How does a protein grip a surface where an exposed strand edge, a few nonpolar side chains and a helix studded with both kinds of charge all lie side by side? That was the problem posed by our target, an anti-sigma factor antagonist from Planctomycetota, to a nanobody of 115 residues. Every structure and every effect on binding here came from computation, not experiment.

The target: MGPGASTALVEAVGDIDMQRSADFQRGLMEVLDRRPRQIVVDLSGVAYMDSSGVASLVKLLARVRREKIGLRLAGLTSRVRSVFEITRLDSVFDIFGSAQEALQP

The starting nanobody: QVQLQESGGGLVQAGGSLRLSCAVSGIIFSDAIMYWYRQAPGKQRELVAIIINDILKIYADSAKGRFTISRDNTKNTVYLQMDNLKPEDTAVYYCNAKDPRGSYWGQGTQVTVSS

The two are predicted to dock like this:
């Protein structure tokens, strides 16, 4: 119930598609419920993401903006980055090359 | 009857490593979100890590870079690998499971890190 760590690191592994998007979204909401100051989502283990996974991240973005929580994405693989570029989401998110880079102040 | 049993705690020198285990019974393990918390003397319980299925691991600031949560679905067991331990990591570590019916706690395992 009280505040968790000031920065929460979320590591995702595997494809985020229709079958797994519910668990992905549930995890993102678990992080939000702990009211961190910043969230880093490490996507380096994610080779593929469809529209359901993207929608989960967009929902997260809306929530963090409203709640004034920092959000950084890291390690986008080439296929995932292409999805972000096609949808213009690469200009909307704060994206880093690696989780280690994104965890720096 | 849901049971969570932590093990693997003990006394370790600073810089050392420990692996905690939490064996779970009485729930459908794949449906549960698994958590590690810790509570140092005189302090509030704090989250350490969360694992959701095999695909999502979440770490609090105090744990990132040093601790790793994992699970073995064949043994219904969740683990916390703790590396580069520091005296401030001294605490009772608790396993917690949450499913649609509720939230369930283990009794805890003591970790003591000496300088």
């Amino acid at each position: 119930m009280g505040p968790g760590a000031s920065t929460a690191l979320v590591e995702a592994v595997g494809d985020i598609d229709m079958q797994r998007s519910a668990d992905f979204q549930r995890g993102l909401m678990e992080v939000l419920d702990r009211r961190p100051r910043q969230i880093v989502v490490d996507l380096s283990g994610v080779a593929y993401m469809d529209s359901s996974g993207v929608a989960s991240l967009v929902k997260l973005l809306a929530r963090v903006r409203r709640e004034k929580i920092g959000l950084r994405l890291a390690g986008l693989t080439s296929r995932v980055r292409s999805v972000f570029e096609i949808t213009r989401l690469d200009s909307v998110f704060d994206i880093f090359g690696s989780a280690q880079e994104a965890l720096q102040p | 009857q849901v049971q969570l049993q932590e093990s693997g705690g003990g006394l370790v020198q600073a810089g050392g490593s420990l692996r905690l285990s939490c064996a779970v019974s009485g729930i459908i393990f794949s449906d549960a979100i698994m958590y590690w918390y810790r509570q140092a003397p005189g302090k509030q319980r704090e989250l350490v890590a969360i694992i959701i299925n095999d695909i999502l691991k979440i770490y609090a600031d105090s744990a990132k870079g040093r601790f790793t949560i994992s699970r073995d679905n064949t043994k219904n067991t969740v683990y916390l690998q703790m590396d580069n331990l520091k005296p401030e990591d001294t605490a009772v570590y608790y396993c917690n499971a949450k499913d649609p019916r509720g939230s369930y706690w283990g009794q805890g395992t003591q970790v003591t890190v000496s300088s």

Numbering runs sequentially along each chain. At the start, the binder's CDR2 lay along the target strand, pairing the backbones of I55, K57 and Y59 with target V13, E11 and L9. Between them, binder L56 and I58 reached toward both strand and helix. From CDR1, I33 and Y35 met the helix around target E30.

In the first design, with I58L, the binder was predicted to hold the target far more loosely than the start did. Isoleucine had touched target V10, G27 and V31, whereas leucine kept only V31. Simply moving a branch apparently broke the bridge between strand and helix.

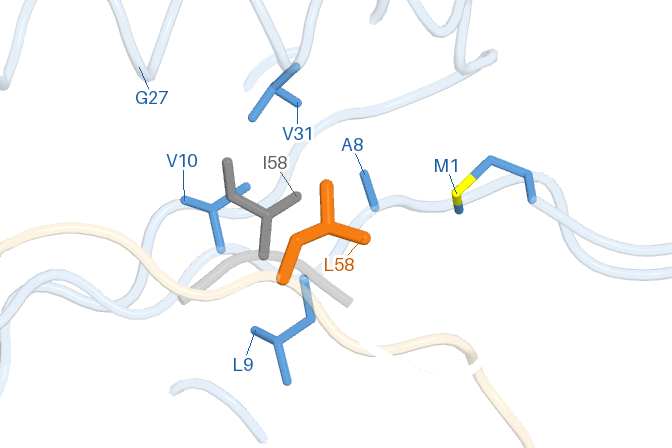
I58L near target V10, G27 and V31, with the old side chain gray, the new one orange and target residues blue. Only one of the repeated predictions is pictured each time, with dashes for its possible hydrogen bonds; only those that persist from model to model count as bonds in the text.

With I33Q and Y59N introduced into the starting design, predicted affinity fell steeply. Glutamine traded packing against target R26 and E30 for a hydrogen bond to E30. Asparagine lost the backbone bond to target L9 and only grazed the strand. Either change could have been responsible.

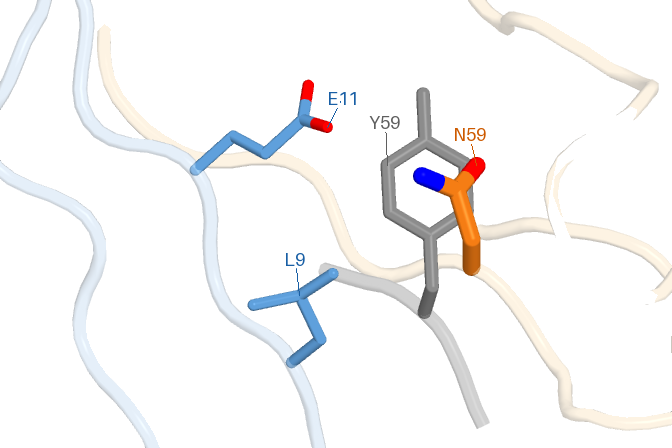
Y59N beside target L9 and E11.

Modelled binding after N53R was stronger. This CDR2 asparagine had hydrogen-bonded to target D23; arginine lay against it and formed a salt bridge, plausibly a better match for a carboxylate. Binder D54 also gained a salt bridge to target R20. This became the best design so far, and the base for further mutations.

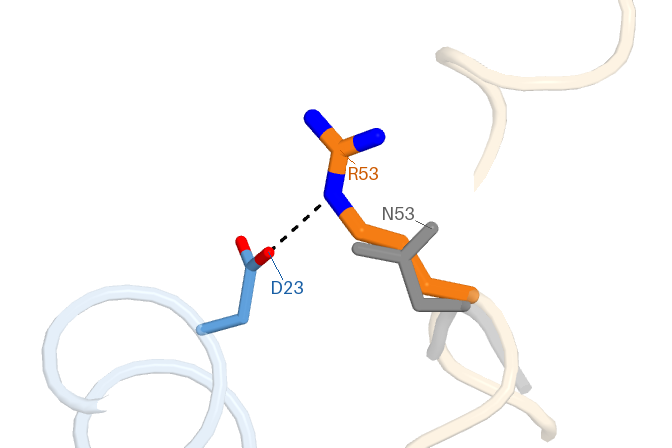
N53R beside target D23.

L56H was computed to be highly unfavorable for binding. Leucine had nestled against target A12, F24 and G27, and the histidine design could not be placed reliably. A polar ring may have suited that greasy patch poorly.

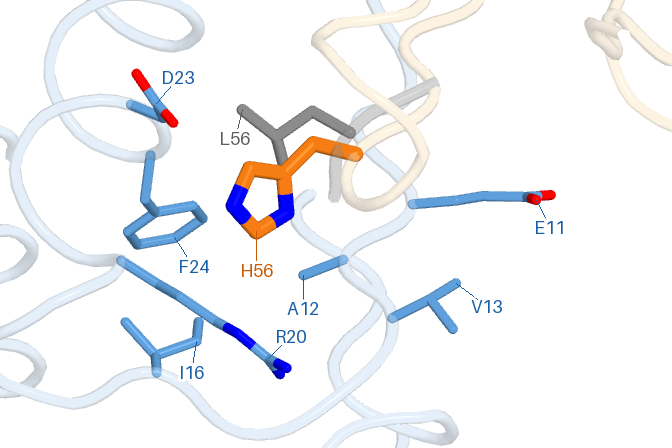
L56H near target A12, D23 and F24.

Y59S came out as strongly affinity-lowering in the prediction. Serine kept the backbone bond to target L9 but lost the ring's packing against L9 and E11, suggesting that strand pairing alone was not enough here.

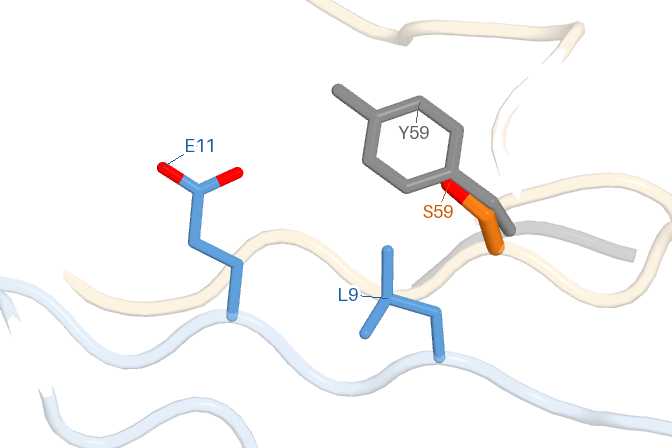
Y59S beside target L9 and E11.

After I33E, the binder was expected to grip far more loosely than the best design so far. Packing against target R26 gave way to a salt bridge, but the new carboxylate also sat close to target E30. Repulsion probably outweighed the attraction.

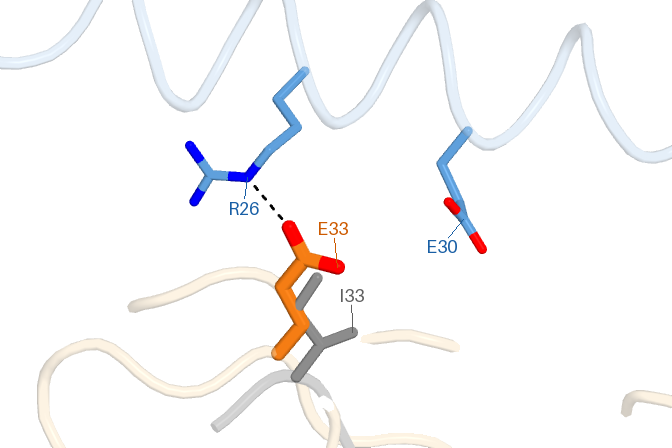
I33E near target R26 and E30.

With I58F, computed affinity dropped sharply. Isoleucine had fitted against target V10, G27 and V31, while phenylalanine yielded no trustworthy arrangement. The ring may have been too bulky for that space.

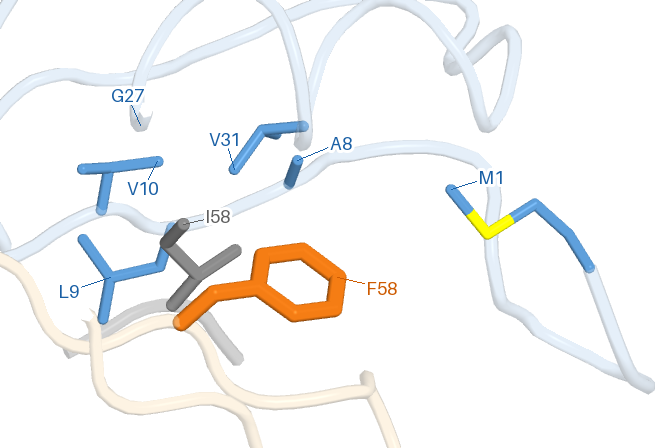
I58F near target V10, G27 and V31.

Predicted binding after I33M and K57R together was stronger. Methionine kept the contact with target R26 and also reached E30, without bringing a charge. Arginine kept the backbone bond to target E11 and added a salt bridge to it. Neither was tested alone, and both joined N53R in the new best design so far.

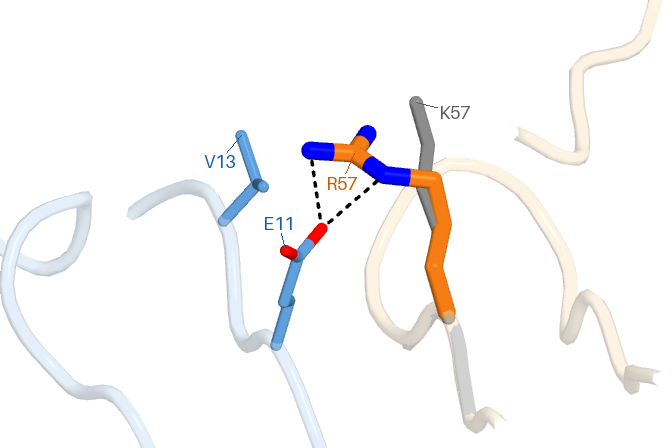
K57R beside target E11 and V13.

Pairing Y35N with L56S was very unfavorable for modelled binding. Asparagine lost tyrosine's hydrogen bond and packing with target E30, and serine merely brushed the patch around target A12 and F24 that leucine had covered. Binder R57 also lost its salt bridge. Both replacements were probably too short, though their effects could not be separated.

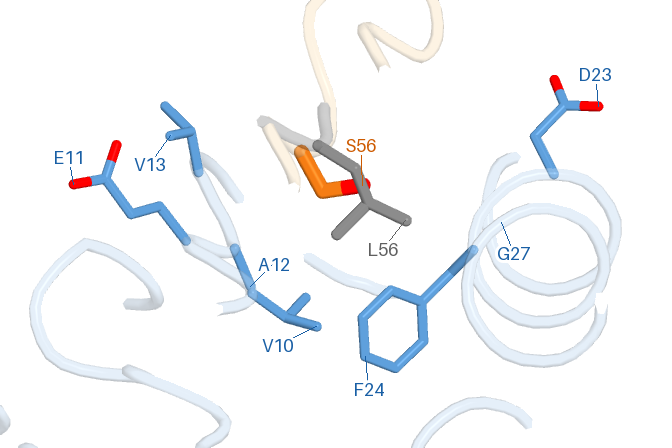
L56S near target A12, F24 and G27.

M34L was predicted to leave affinity about where it was. Neither side chain at this CDR1 position made lasting contact with the target, and methionine was retained.

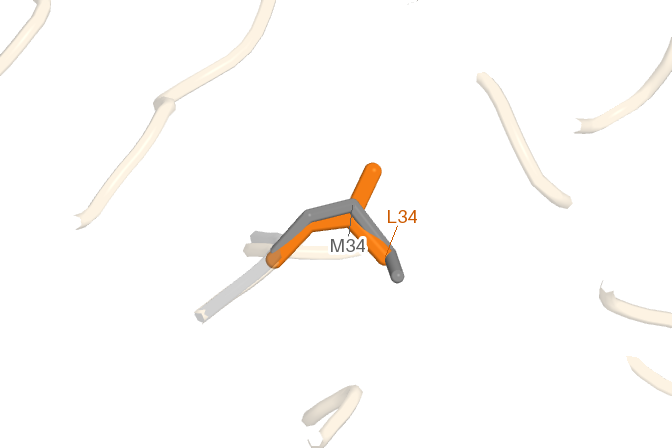
M34L, with no target residue close enough to be drawn.

After D54W and I55V, the modelled hold was far looser than that of the best design so far. Tryptophan rested against target R20 in place of aspartate's salt bridge. Valine kept the backbone bond to target V13 and the contact with R20, but no longer reached D23. Either loss may have mattered.

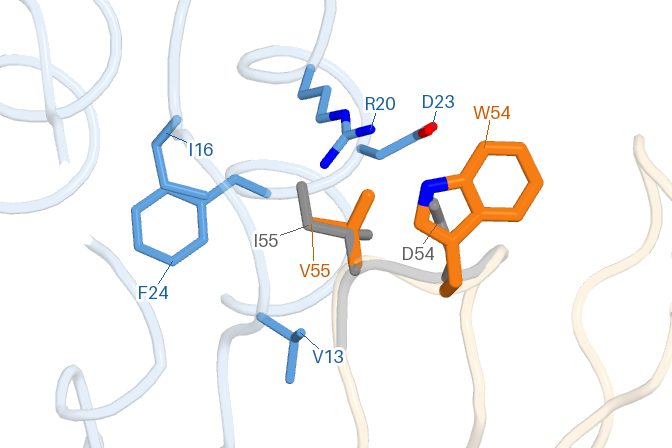
D54W and I55V near target V13, R20 and D23.

With M33Y and L56F introduced, predicted affinity fell. Tyrosine stayed against target R26 and hydrogen-bonded to D23, but left E30. Phenylalanine kept target A12 and F24 but lost G27, and binder D54 lost its salt bridge. The larger side chains may together have shifted the fit.

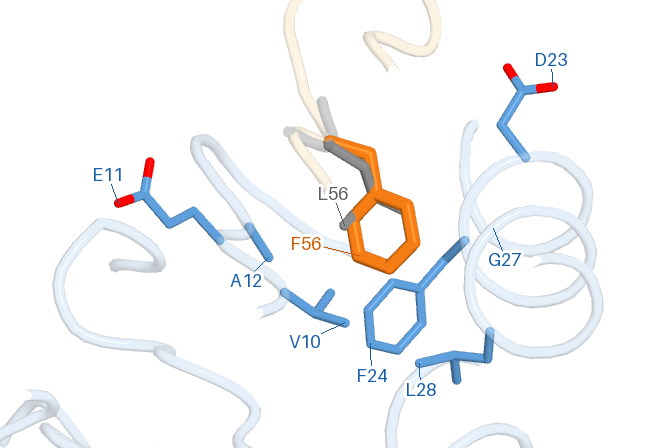
L56F near target A12, F24 and G27.

Computed binding after Y59F was about the same. Phenylalanine preserved the backbone bond to target L9 and the packing against L9 and E11. Set beside the serine result, this suggested that the ring mattered and the hydroxyl hardly did. Tyrosine stayed.

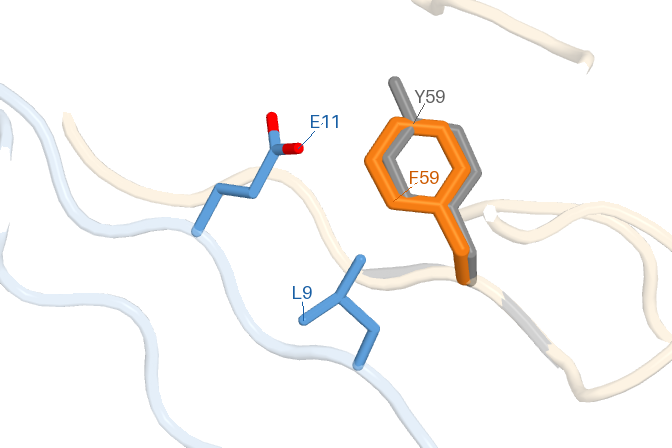
Y59F beside target L9 and E11.

Y35R was predicted to be strongly unfavorable. Arginine formed a salt bridge with target E30, replacing tyrosine's hydrogen bond and packing, while the bridge from binder D54 to target R20 disappeared. Complementary charge apparently could not replace the ring's fit.

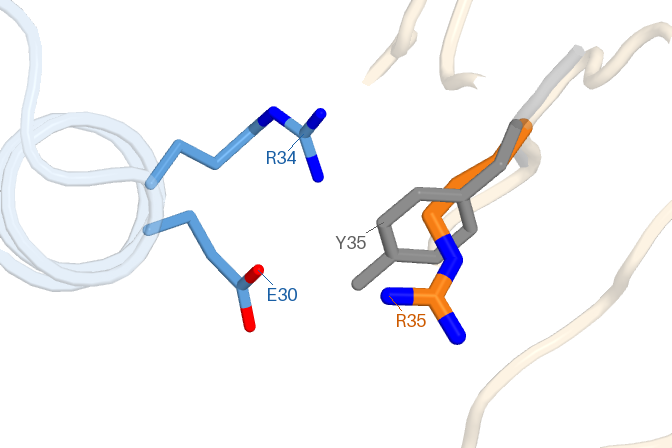
Y35R near target E30 and R34.

L56Y was modelled as severely affinity-lowering. Tyrosine kept target A12 and F24, reached D23 and hydrogen-bonded to the F24 backbone, but lost G27. Binder Y35, D54 and I55 all gave up contacts too, so accommodating the ring probably disturbed the surrounding interface.

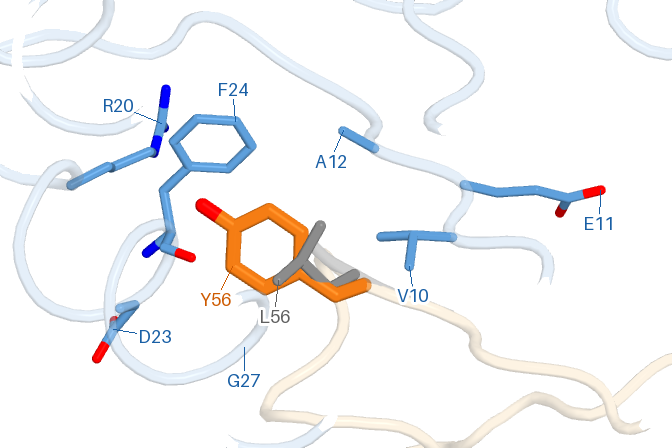
L56Y near target A12, D23, F24 and G27.

After Y35H and I58L, the binder was predicted to hold on far more weakly than the best design so far. Histidine left target E30 for a hydrogen bond to R34. Leucine touched target M1 and V31 but again lost V10 and G27, and binder M33, L47 and D54 lost contacts as well. Since I58L had fared badly alone, histidine's share remained unclear.

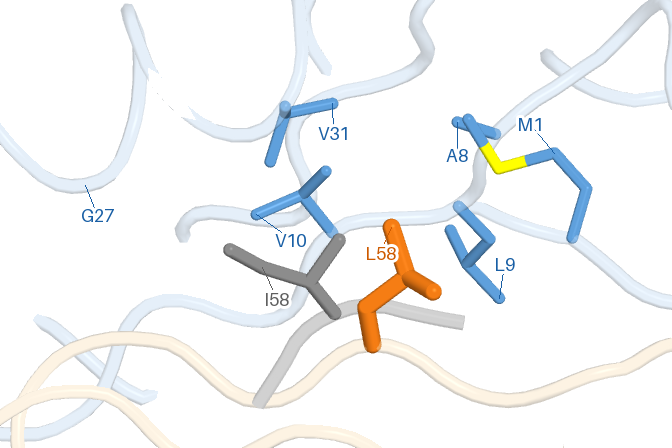
I58L near target M1, V10, G27 and V31.

With R53Y, expected affinity plunged. Tyrosine still lay against target D23 but could not form the salt bridge, and binder R57 lost its own bridge to target E11. The positive charge seemed worth having, even with the like charge of target R26 nearby.

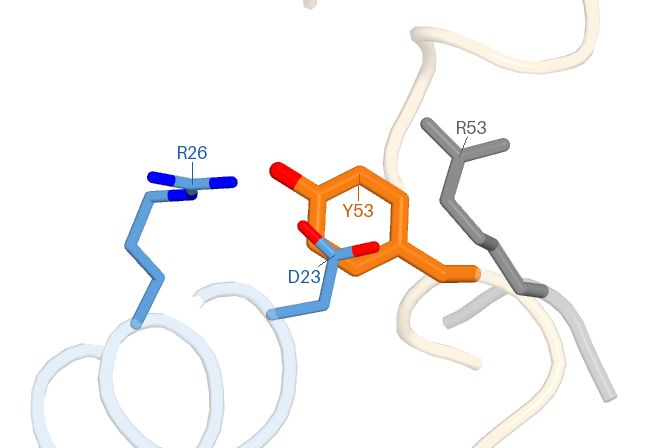
R53Y near target D23 and R26.

Modelled binding after I55R and R57L was essentially unchanged. Both kept their backbone pairing, though the salt bridges to target E11 and R20 were lost. The new arginine, despite approaching the positive R20, added contact with target G14 and a hydrogen bond to the V13 backbone. Gains and losses may have cancelled, and the pair was not carried forward.

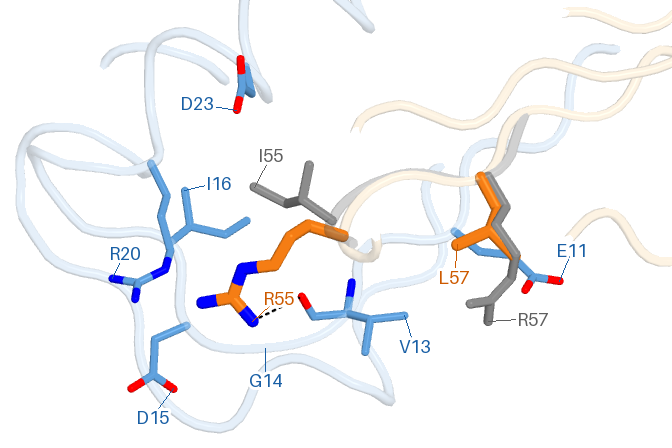
I55R and R57L near target E11, V13, G14 and R20.

I52V was favorable for predicted binding. The smaller CDR2 side chain touched target D23 instead of G27, and binder L56 regained contact with target V10. Removing a methyl group perhaps let the loop settle more snugly, although the contacts did not establish that. The mutation was kept.

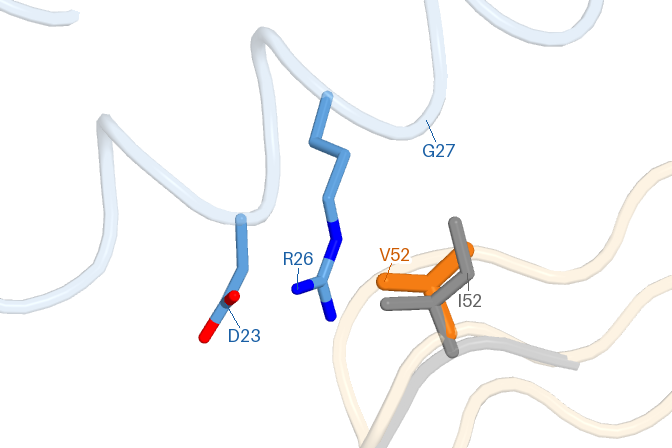
I52V near target D23, R26 and G27.

That design, carrying I33M, I52V, N53R and K57R, was the best overall. It was predicted to bind far better than the start, with a confidently modelled interface.

Its sequence: QVQLQESGGGLVQAGGSLRLSCAVSGIIFSDAMMYWYRQAPGKQRELVAIIVRDILRIYADSAKGRFTISRDNTKNTVYLQMDNLKPEDTAVYYCNAKDPRGSYWGQGTQVTVSS

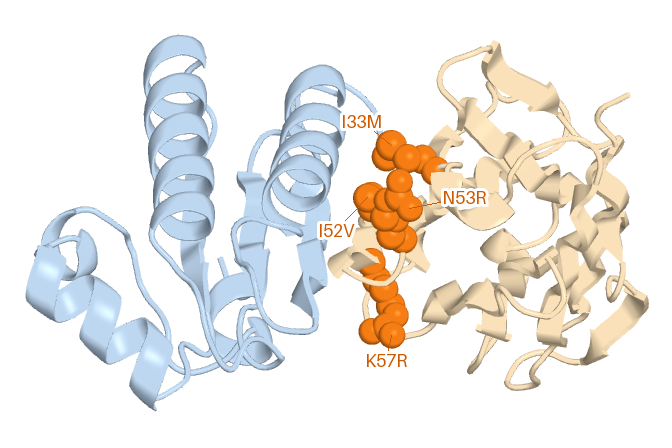
The whole final complex, with the target pale blue, the binder pale orange and the side chains that differ from the start as orange spheres.

So what did this target want? The predictions favored a CDR2 backbone paired with the target strand through binder positions 55, 57 and 59, with an aromatic ring at 59. Between strand and helix, they favored closely fitting aliphatic side chains, leucine at 56 and isoleucine at 58, with valine nearby at 52.

Along the helix, they favored binder R53 against target D23, an uncharged side chain such as methionine at 33 across target R26 and E30, and binder Y35 against E30. Support for binder D54 and R57 was less direct, since both were only changed in pairs and the R57 salt bridge was absent from the final model.

The changes to avoid, by these predictions, were polar or aromatic residues at binder position 56, altered branching or extra bulk at 58, small polar residues at 59, and a negative charge at 33. A new salt bridge tended to pay only when it left the existing packing intact.